# Side-chain substitutions at a nanobody interface with Testis specific 10

The target was Testis specific 10, from Boreoeutheria: MIKSTSEGPRRLSPSSRGTNCDVELLKTRDREELKDMLEKYERHLAEIQDNIKILTSERDKTFLLYEQAQEEIARLRREMMKSCKSPKSTTAHAILRPVETERDTAFTDLRRMTIERDSLRERLKV

The starting nanobody, numbered sequentially along its chain, was: EVQLVESGGGVVQPGGSLRLSCVASRIDFSSNSMAWYRQTPGNQRDWLATIFSNGGTIYADSVKGRFTVSRDNAKNTVYLQMNSLRPEDTALYYCRDKDWGYWGQGTLVTVSS

Folding the sequences together gives this model.
Amino acid sequence: MIKSTSEGPRRLSPSSRGTNCDVELLKTRDREELKDMLEKYERHLAEIQDNIKILTSERDKTFLLYEQAQEEIARLRREMMKSCKSPKSTTAHAILRPVETERDTAFTDLRRMTIERDSLRERLKV
Amino acid sequence: EVQLVESGGGVVQPGGSLRLSCVASRIDFSSNSMAWYRQTPGNQRDWLATIFSNGGTIYADSVKGRFTVSRDNAKNTVYLQMNSLRPEDTALYYCRDKDWGYWGQGTLVTVSS
Repeated sequence: MIKSTSEGPRRLSPSSRGTNCDVELLKTRDREELKDMLEKYERHLAEIQDNIKILTSERDKTFLLYEQAQEEIARLRREMMKSCKSPKSTTAHAILRPVETERDTAFTDLRRMTIERDSLRERLKV
Repeated sequence: EVQLVESGGGVVQPGGSLRLSCVASRIDFSSNSMAWYRQTPGNQRDWLATIFSNGGTIYADSVKGRFTVSRDNAKNTVYLQMNSLRPEDTALYYCRDKDWGYWGQGTLVTVSS
């Protein structure tokens, strides 16, 4: 997105020797417009990099939550088998369901964050 | 009782490839999530990849793009395809049943010149 370069109120410098032509002024304008575009592009890249760092941190936290819930589910299932109780009984479902819900929520979030971060990484490679 | 048996480890040169297998017994394999880990001496086991019952996968950043996890439910087997191997990949590799928390015995992978 190119900003209109405000029309410099200053015209040809008095120290300019004679025949500084419109071509040199146009070349200077074009160079300044390109510099402005490059600076905006660099700022945009920095914002993308910052977003990748934030998403990576959130993804790591969410993965930990997923792992903790999955380990608790596995532990509960092993304890139920030691008691000769079916993991599919009504009592087993009542115990497992809250932790399974936590796991499934974390998994959905993890997939979304991973897709978003990978998309941002691809934009940086261009 | 659940048993997990890894195989396919061996010695390979840097840049080489290996495919590990993990055969599960006495479980409803098609409903389970399975994962691969590795361990070097004196360190904790590092998670590498998980494959879910629906075939979805997630990878640790250190192996993404080089390792691929897959499953064959008809054979109760999960695989780890390891490409572009590096000396740092030298480790004991384990599979794990994430639904019950059982571990396999491990298979050794050595990457050296």

All structures and binding effects were predicted computationally, and none was measured.

## The CDR3 and CDR2 contacts

The first step, Trp100Val/Tyr102Val, yielded a binder predicted to grip the target far less firmly than its parent, the starting design. In CDR3, Trp100 had packed against target Arg77 and Met81 and made a backbone hydrogen bond to Arg78, on which binder Tyr102 also rested. The variant could not be placed reliably, suggesting that valines were too small to replace the rings together.

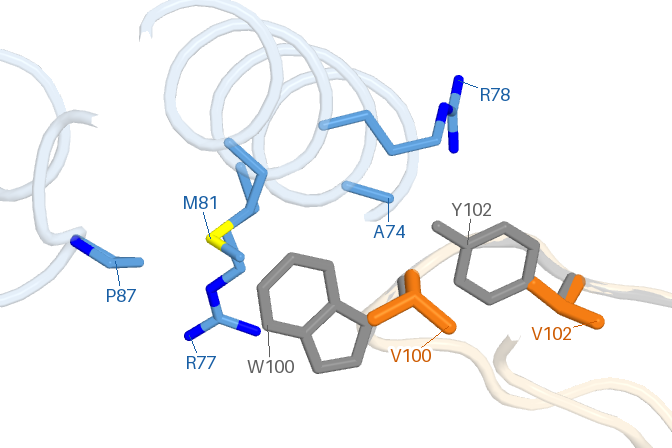
Trp100Val/Tyr102Val is laid onto the parent's pose, with old side chains in gray, new ones in orange, and target residues, including Arg77, Arg78 and Met81, in blue. These views use one predicted model apiece and draw its polar contacts as dashes; a bond that most other predictions lack is treated as absent in the text.

For Gly56Leu/Trp100Tyr, predicted affinity was higher, and this variant became the parent. In CDR2, Leu56 packed against target Phe107, where glycine had made no stable contact, while Tyr100 preserved the tryptophan's interactions. The added hydrophobic contact was a plausible explanation, although neither substitution was tested alone.

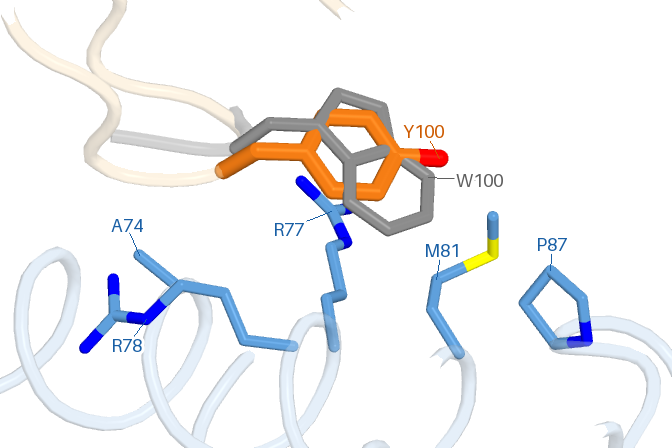
Trp100Tyr is shown beside target Arg77, Arg78 and Met81.

With Arg96Tyr/Asp99Glu/Tyr100Leu, computed affinity decreased sharply. The parent's Arg96 and Asp99 had formed salt bridges with target Glu71 and Arg77, respectively. No dependable binding mode emerged, and the lost charge, longer acid and missing ring could each have contributed.

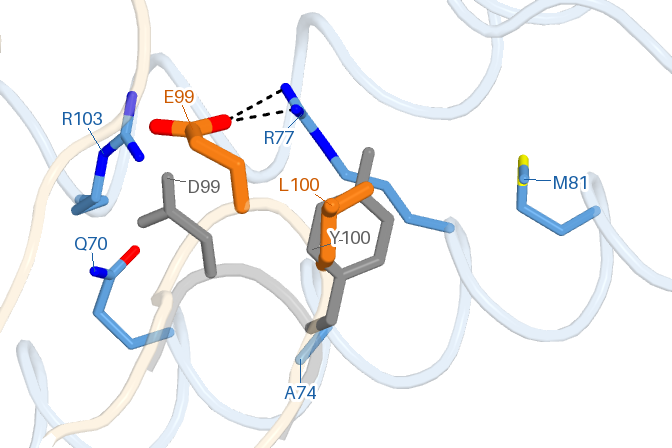
Asp99Glu and Tyr100Leu are shown near target Gln70, Arg77 and Met81.

Phe52Thr/Asn54Ser/Lys98Leu produced a binder expected to hold the target more firmly, and it became the parent. Thr52 kept contact with target Phe107 but not Tyr66, and Ser54 made no stable contact. Leu98 retained contact with target Gln70 while giving up salt bridges to Glu67 and Glu71.

The binder also shifted: Thr57 gained a backbone hydrogen bond to target Arg111, Ile58 moved from target Leu110 to Phe107, and Asp61 paired with target Arg59, while Asp99 lost its backbone bond to target Arg77. The new seating may have outweighed the losses.

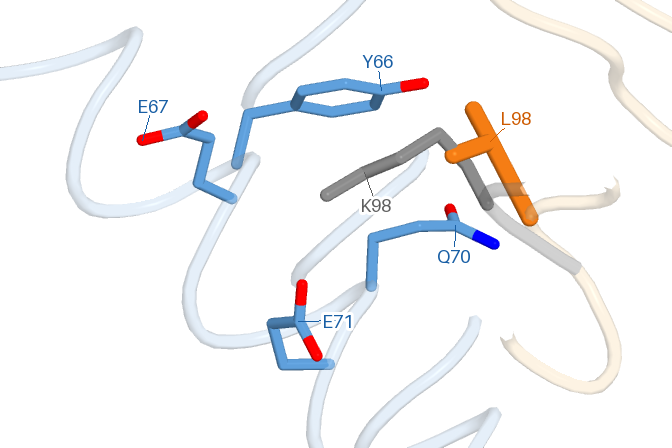
Lys98Leu is shown beside target Glu67, Gln70 and Glu71.

For Thr52Met/Leu56Gln/Leu98Glu, predicted affinity was lower than the parent's. Met52 and Gln56 still lay against target Phe107, but Glu98 lost contact with target Gln70 and approached Glu71. Repulsion between the acids may have cancelled gains such as Met52 reaching target Arg103.

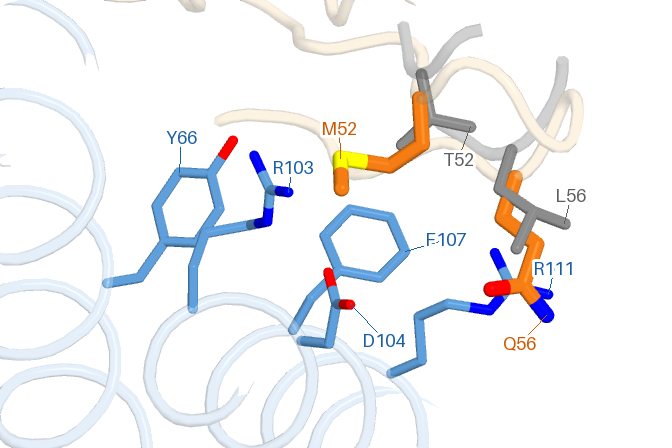
Thr52Met and Leu56Gln are shown with target Arg103, Phe107 and Arg111.

With Leu56Gly/Asp99Thr/Tyr100Trp, modelled affinity fell steeply. Gly56 only grazed target Phe107 and Arg111, where leucine had packed, and Thr99 touched target Arg77 without a salt bridge. Binder Asp61 also lost its pairing with target Arg59. Trp100 kept the tyrosine's contacts, making it the least likely cause.

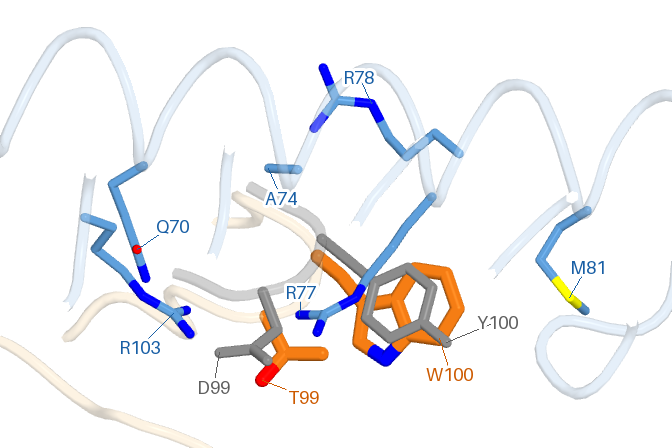
Asp99Thr and Tyr100Trp are shown near target Arg77, Arg78 and Met81.

Ile58Phe/Leu98Asn gave a binder predicted to grip less firmly than the parent. Phe58 kept target Phe107 but exchanged Arg111 for Arg59 and Leu110, while Asn98 lost the packing and backbone bond to target Gln70. New hydrogen bonds elsewhere apparently did not compensate.

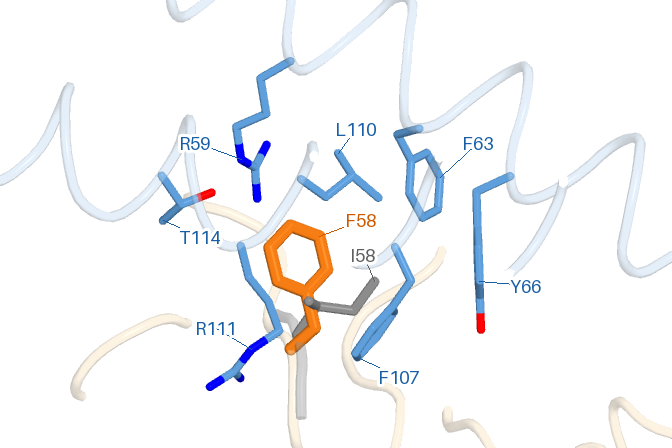
Ile58Phe is shown among target Arg59, Phe107, Leu110 and Arg111.

## The lightly engaged positions 50 and 101

For Leu56Ser/Leu98Phe/Gly101Ala, computed affinity was far lower, and no reliable complex was obtained. Serine removed the hydrophobic side chain that had met target Phe107. The larger residues at 98 and 101 may also have crowded the target helix around Gln70 and Ala74.

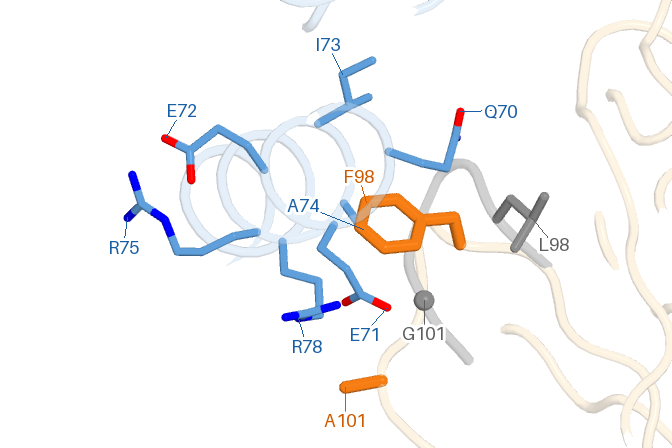
Leu98Phe and Gly101Ala are laid onto the parent's pose near target Gln70, Ala74 and Arg78.

With Thr50Ser/Asp99Glu/Gly101Val, predicted affinity decreased greatly. In the parent, Thr50 had brushed target Tyr66, and Gly101 had skirted target Ala74 and Arg78. The variant's placement was uncertain, so crowding by valine or a mispositioned acid near target Arg77 remained conjecture.

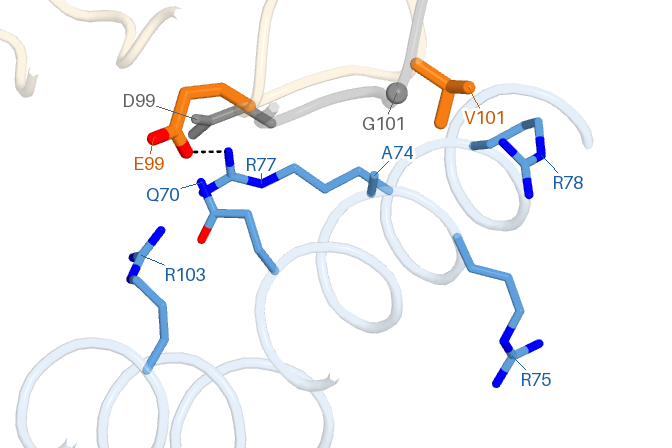
Asp99Glu and Gly101Val are shown with target Ala74, Arg77 and Arg78.

Thr50Met/Thr57Trp/Ile58Ala yielded a binder expected to hold far less firmly, again without a trustworthy pose. Alanine shortened a side chain that had packed against target Phe107 and Arg111, and the bulky Trp57 may have disturbed the backbone bond to that arginine.

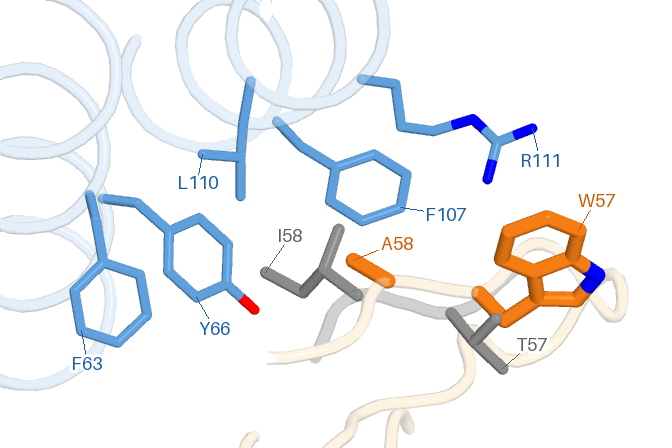
Thr57Trp and Ile58Ala are shown near target Tyr66, Phe107 and Arg111.

For Thr50Phe/Asp99Trp, modelled affinity was far below the parent's. Phe50 now packed against target Tyr66, and Trp99 against target Arg77 and Lys88, but the salt bridge to Arg77 was gone. Extra packing seemed a poor replacement for charge pairing.

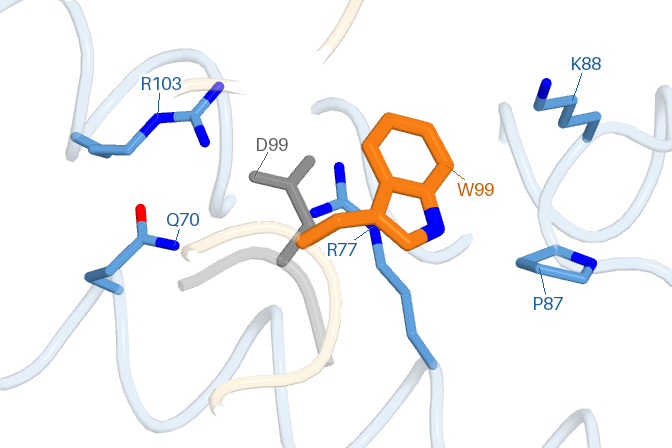
Asp99Trp is shown beside target Arg77, Pro87 and Lys88.

## CDR3 positions 98 to 100 and the neighbouring loops

With Asp99Thr/Tyr100Trp, computed affinity dropped sharply. Trp100 reproduced the tyrosine's contacts, whereas Thr99 lay against target Arg77 without balancing its charge. Leu56 was retained in this step, so the CDR3 pair was sufficient for a large loss.

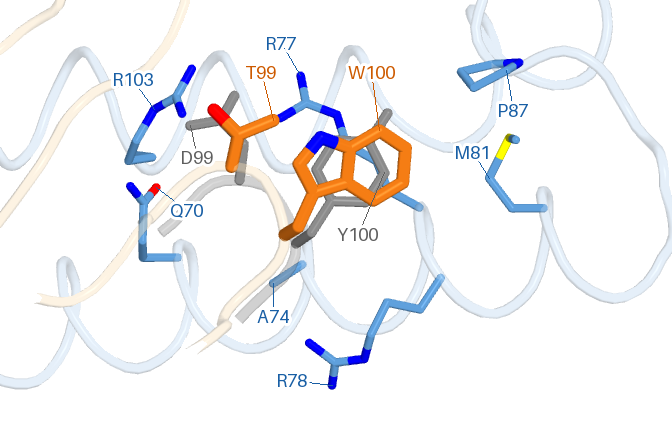
Asp99Thr/Tyr100Trp is shown with target Arg77, Arg78 and Met81.

Leu98Lys/Tyr100Trp produced a binder predicted to grip about as firmly as the parent, which was kept. Lys98 regained a salt bridge to target Glu67 but lost the backbone bond to Gln70, and contacts at 100 were unchanged. This tolerance of tryptophan implicated Asp99Thr in the preceding loss.

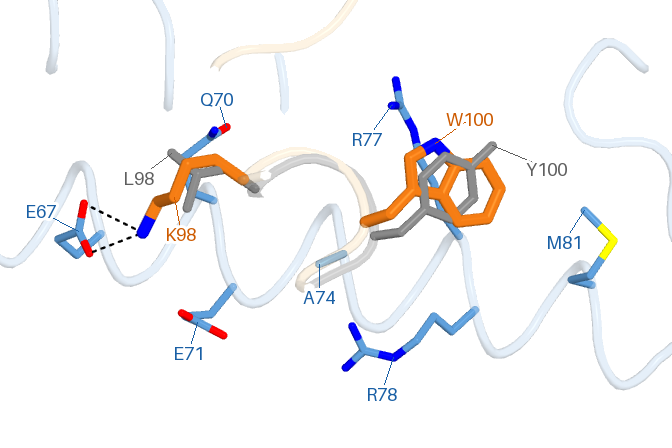
Leu98Lys/Tyr100Trp is shown along target Glu67, Gln70, Arg77 and Met81.

For Leu56Arg/Tyr100Trp, expected affinity was similar, and the parent again stood. Arg56 packed against target Phe107 and Arg111 despite the nearby like charge, perhaps using its aliphatic stem much as leucine had. Trp100 reached target Pro87 but lost the backbone bond to Arg78.

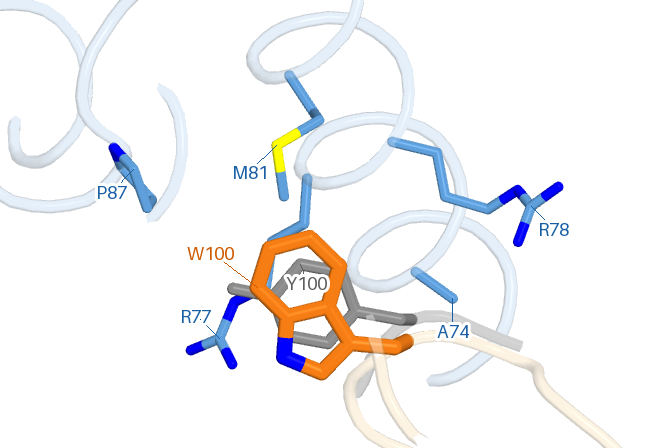
Tyr100Trp is shown beside target Arg77, Met81 and Pro87.

With Thr52Ile/Leu98Lys, predicted affinity increased, and this variant became the parent. Ile52 offered target Phe107 a more hydrophobic partner than threonine, Lys98 formed salt bridges with target Glu67 and Glu71, and Asp99 gained a hydrogen bond to target Gln70. Because lysine had brought no gain alongside Trp100, the improvement may have depended on isoleucine or on the combination.

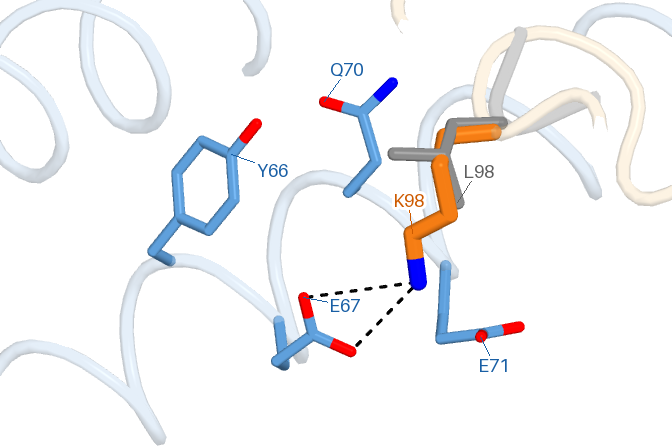
Leu98Lys is shown with target Glu67, Gln70 and Glu71.

Ser33Leu/Asp99Tyr gave a binder modelled to hold far less firmly than the new parent. Position 33, in CDR1, remained only marginally in contact with target Tyr66 and Gln70. Tyr99 still lay against target Arg77 but lost the salt bridge to it and the hydrogen bond to Gln70, probably the greater cost.

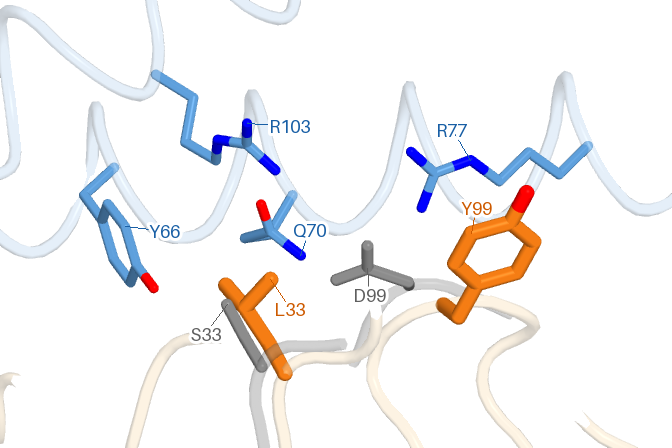
Ser33Leu/Asp99Tyr is shown near target Tyr66, Gln70 and Arg77.

For Tyr59Phe/Tyr100Phe, computed affinity was similar, and the parent was retained. Neither residue at 59 engaged the target steadily, and Phe100 preserved the contacts with target Arg77, Arg78 and Met81. Both hydroxyl groups therefore appeared dispensable.

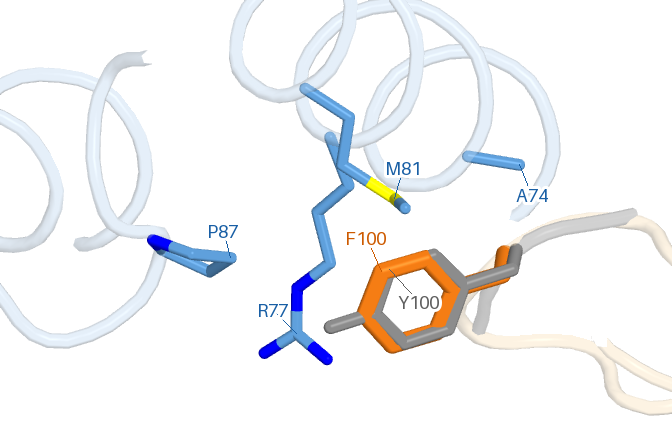
Tyr100Phe is shown beside target Arg77, Met81 and Pro87.

## The interface as a whole

The best design carried Phe52Ile/Asn54Ser/Gly56Leu/Trp100Tyr, with position 98 restored to lysine, and was predicted to bind far better than the starting nanobody.

Its sequence was: EVQLVESGGGVVQPGGSLRLSCVASRIDFSSNSMAWYRQTPGNQRDWLATIISSGLTIYADSVKGRFTVSRDNAKNTVYLQMNSLRPEDTALYYCRDKDYGYWGQGTLVTVSS

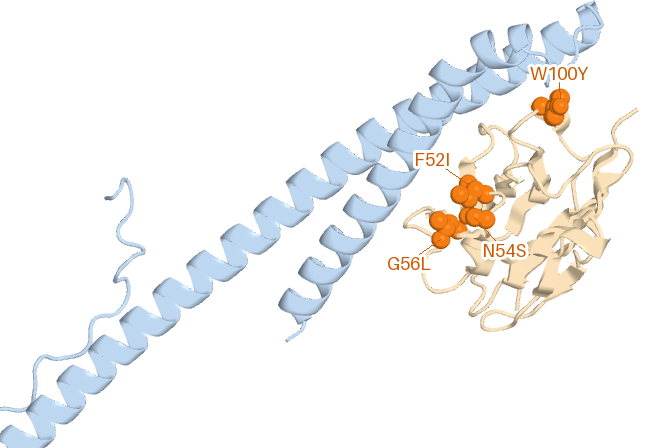
The final complex is shown with the target in pale blue, the binder in pale orange and side chains that differ from the start as orange spheres.

In CDR3, the predictions favored complementary charges beside an aromatic ring. Asp99 paired with target Arg77, and every variant replacing it, even with glutamate, fared far worse, although each carried other substitutions. Arg96 paired with target Glu71, and Lys98 with target Glu67 and Glu71; leucine also served at 98. Tyrosine, phenylalanine and tryptophan all suited position 100, against target Arg77 and Met81.

In CDR2, they favored aliphatic side chains at 52, 56 and 58 around target Phe107, with arginine tolerated at 56 and a backbone bond from Thr57 to target Arg111. The framework contacts were never tested by substitution: Trp47 lay against target Phe63, Asp61 paired with target Arg59 and Arg117, and Lys64 with target Asp118.

Within the limits of combined substitutions, the predictions argued against replacing Asp99, removing the ring at 100, enlarging Gly101, or placing an acid at 98 beside target Glu71.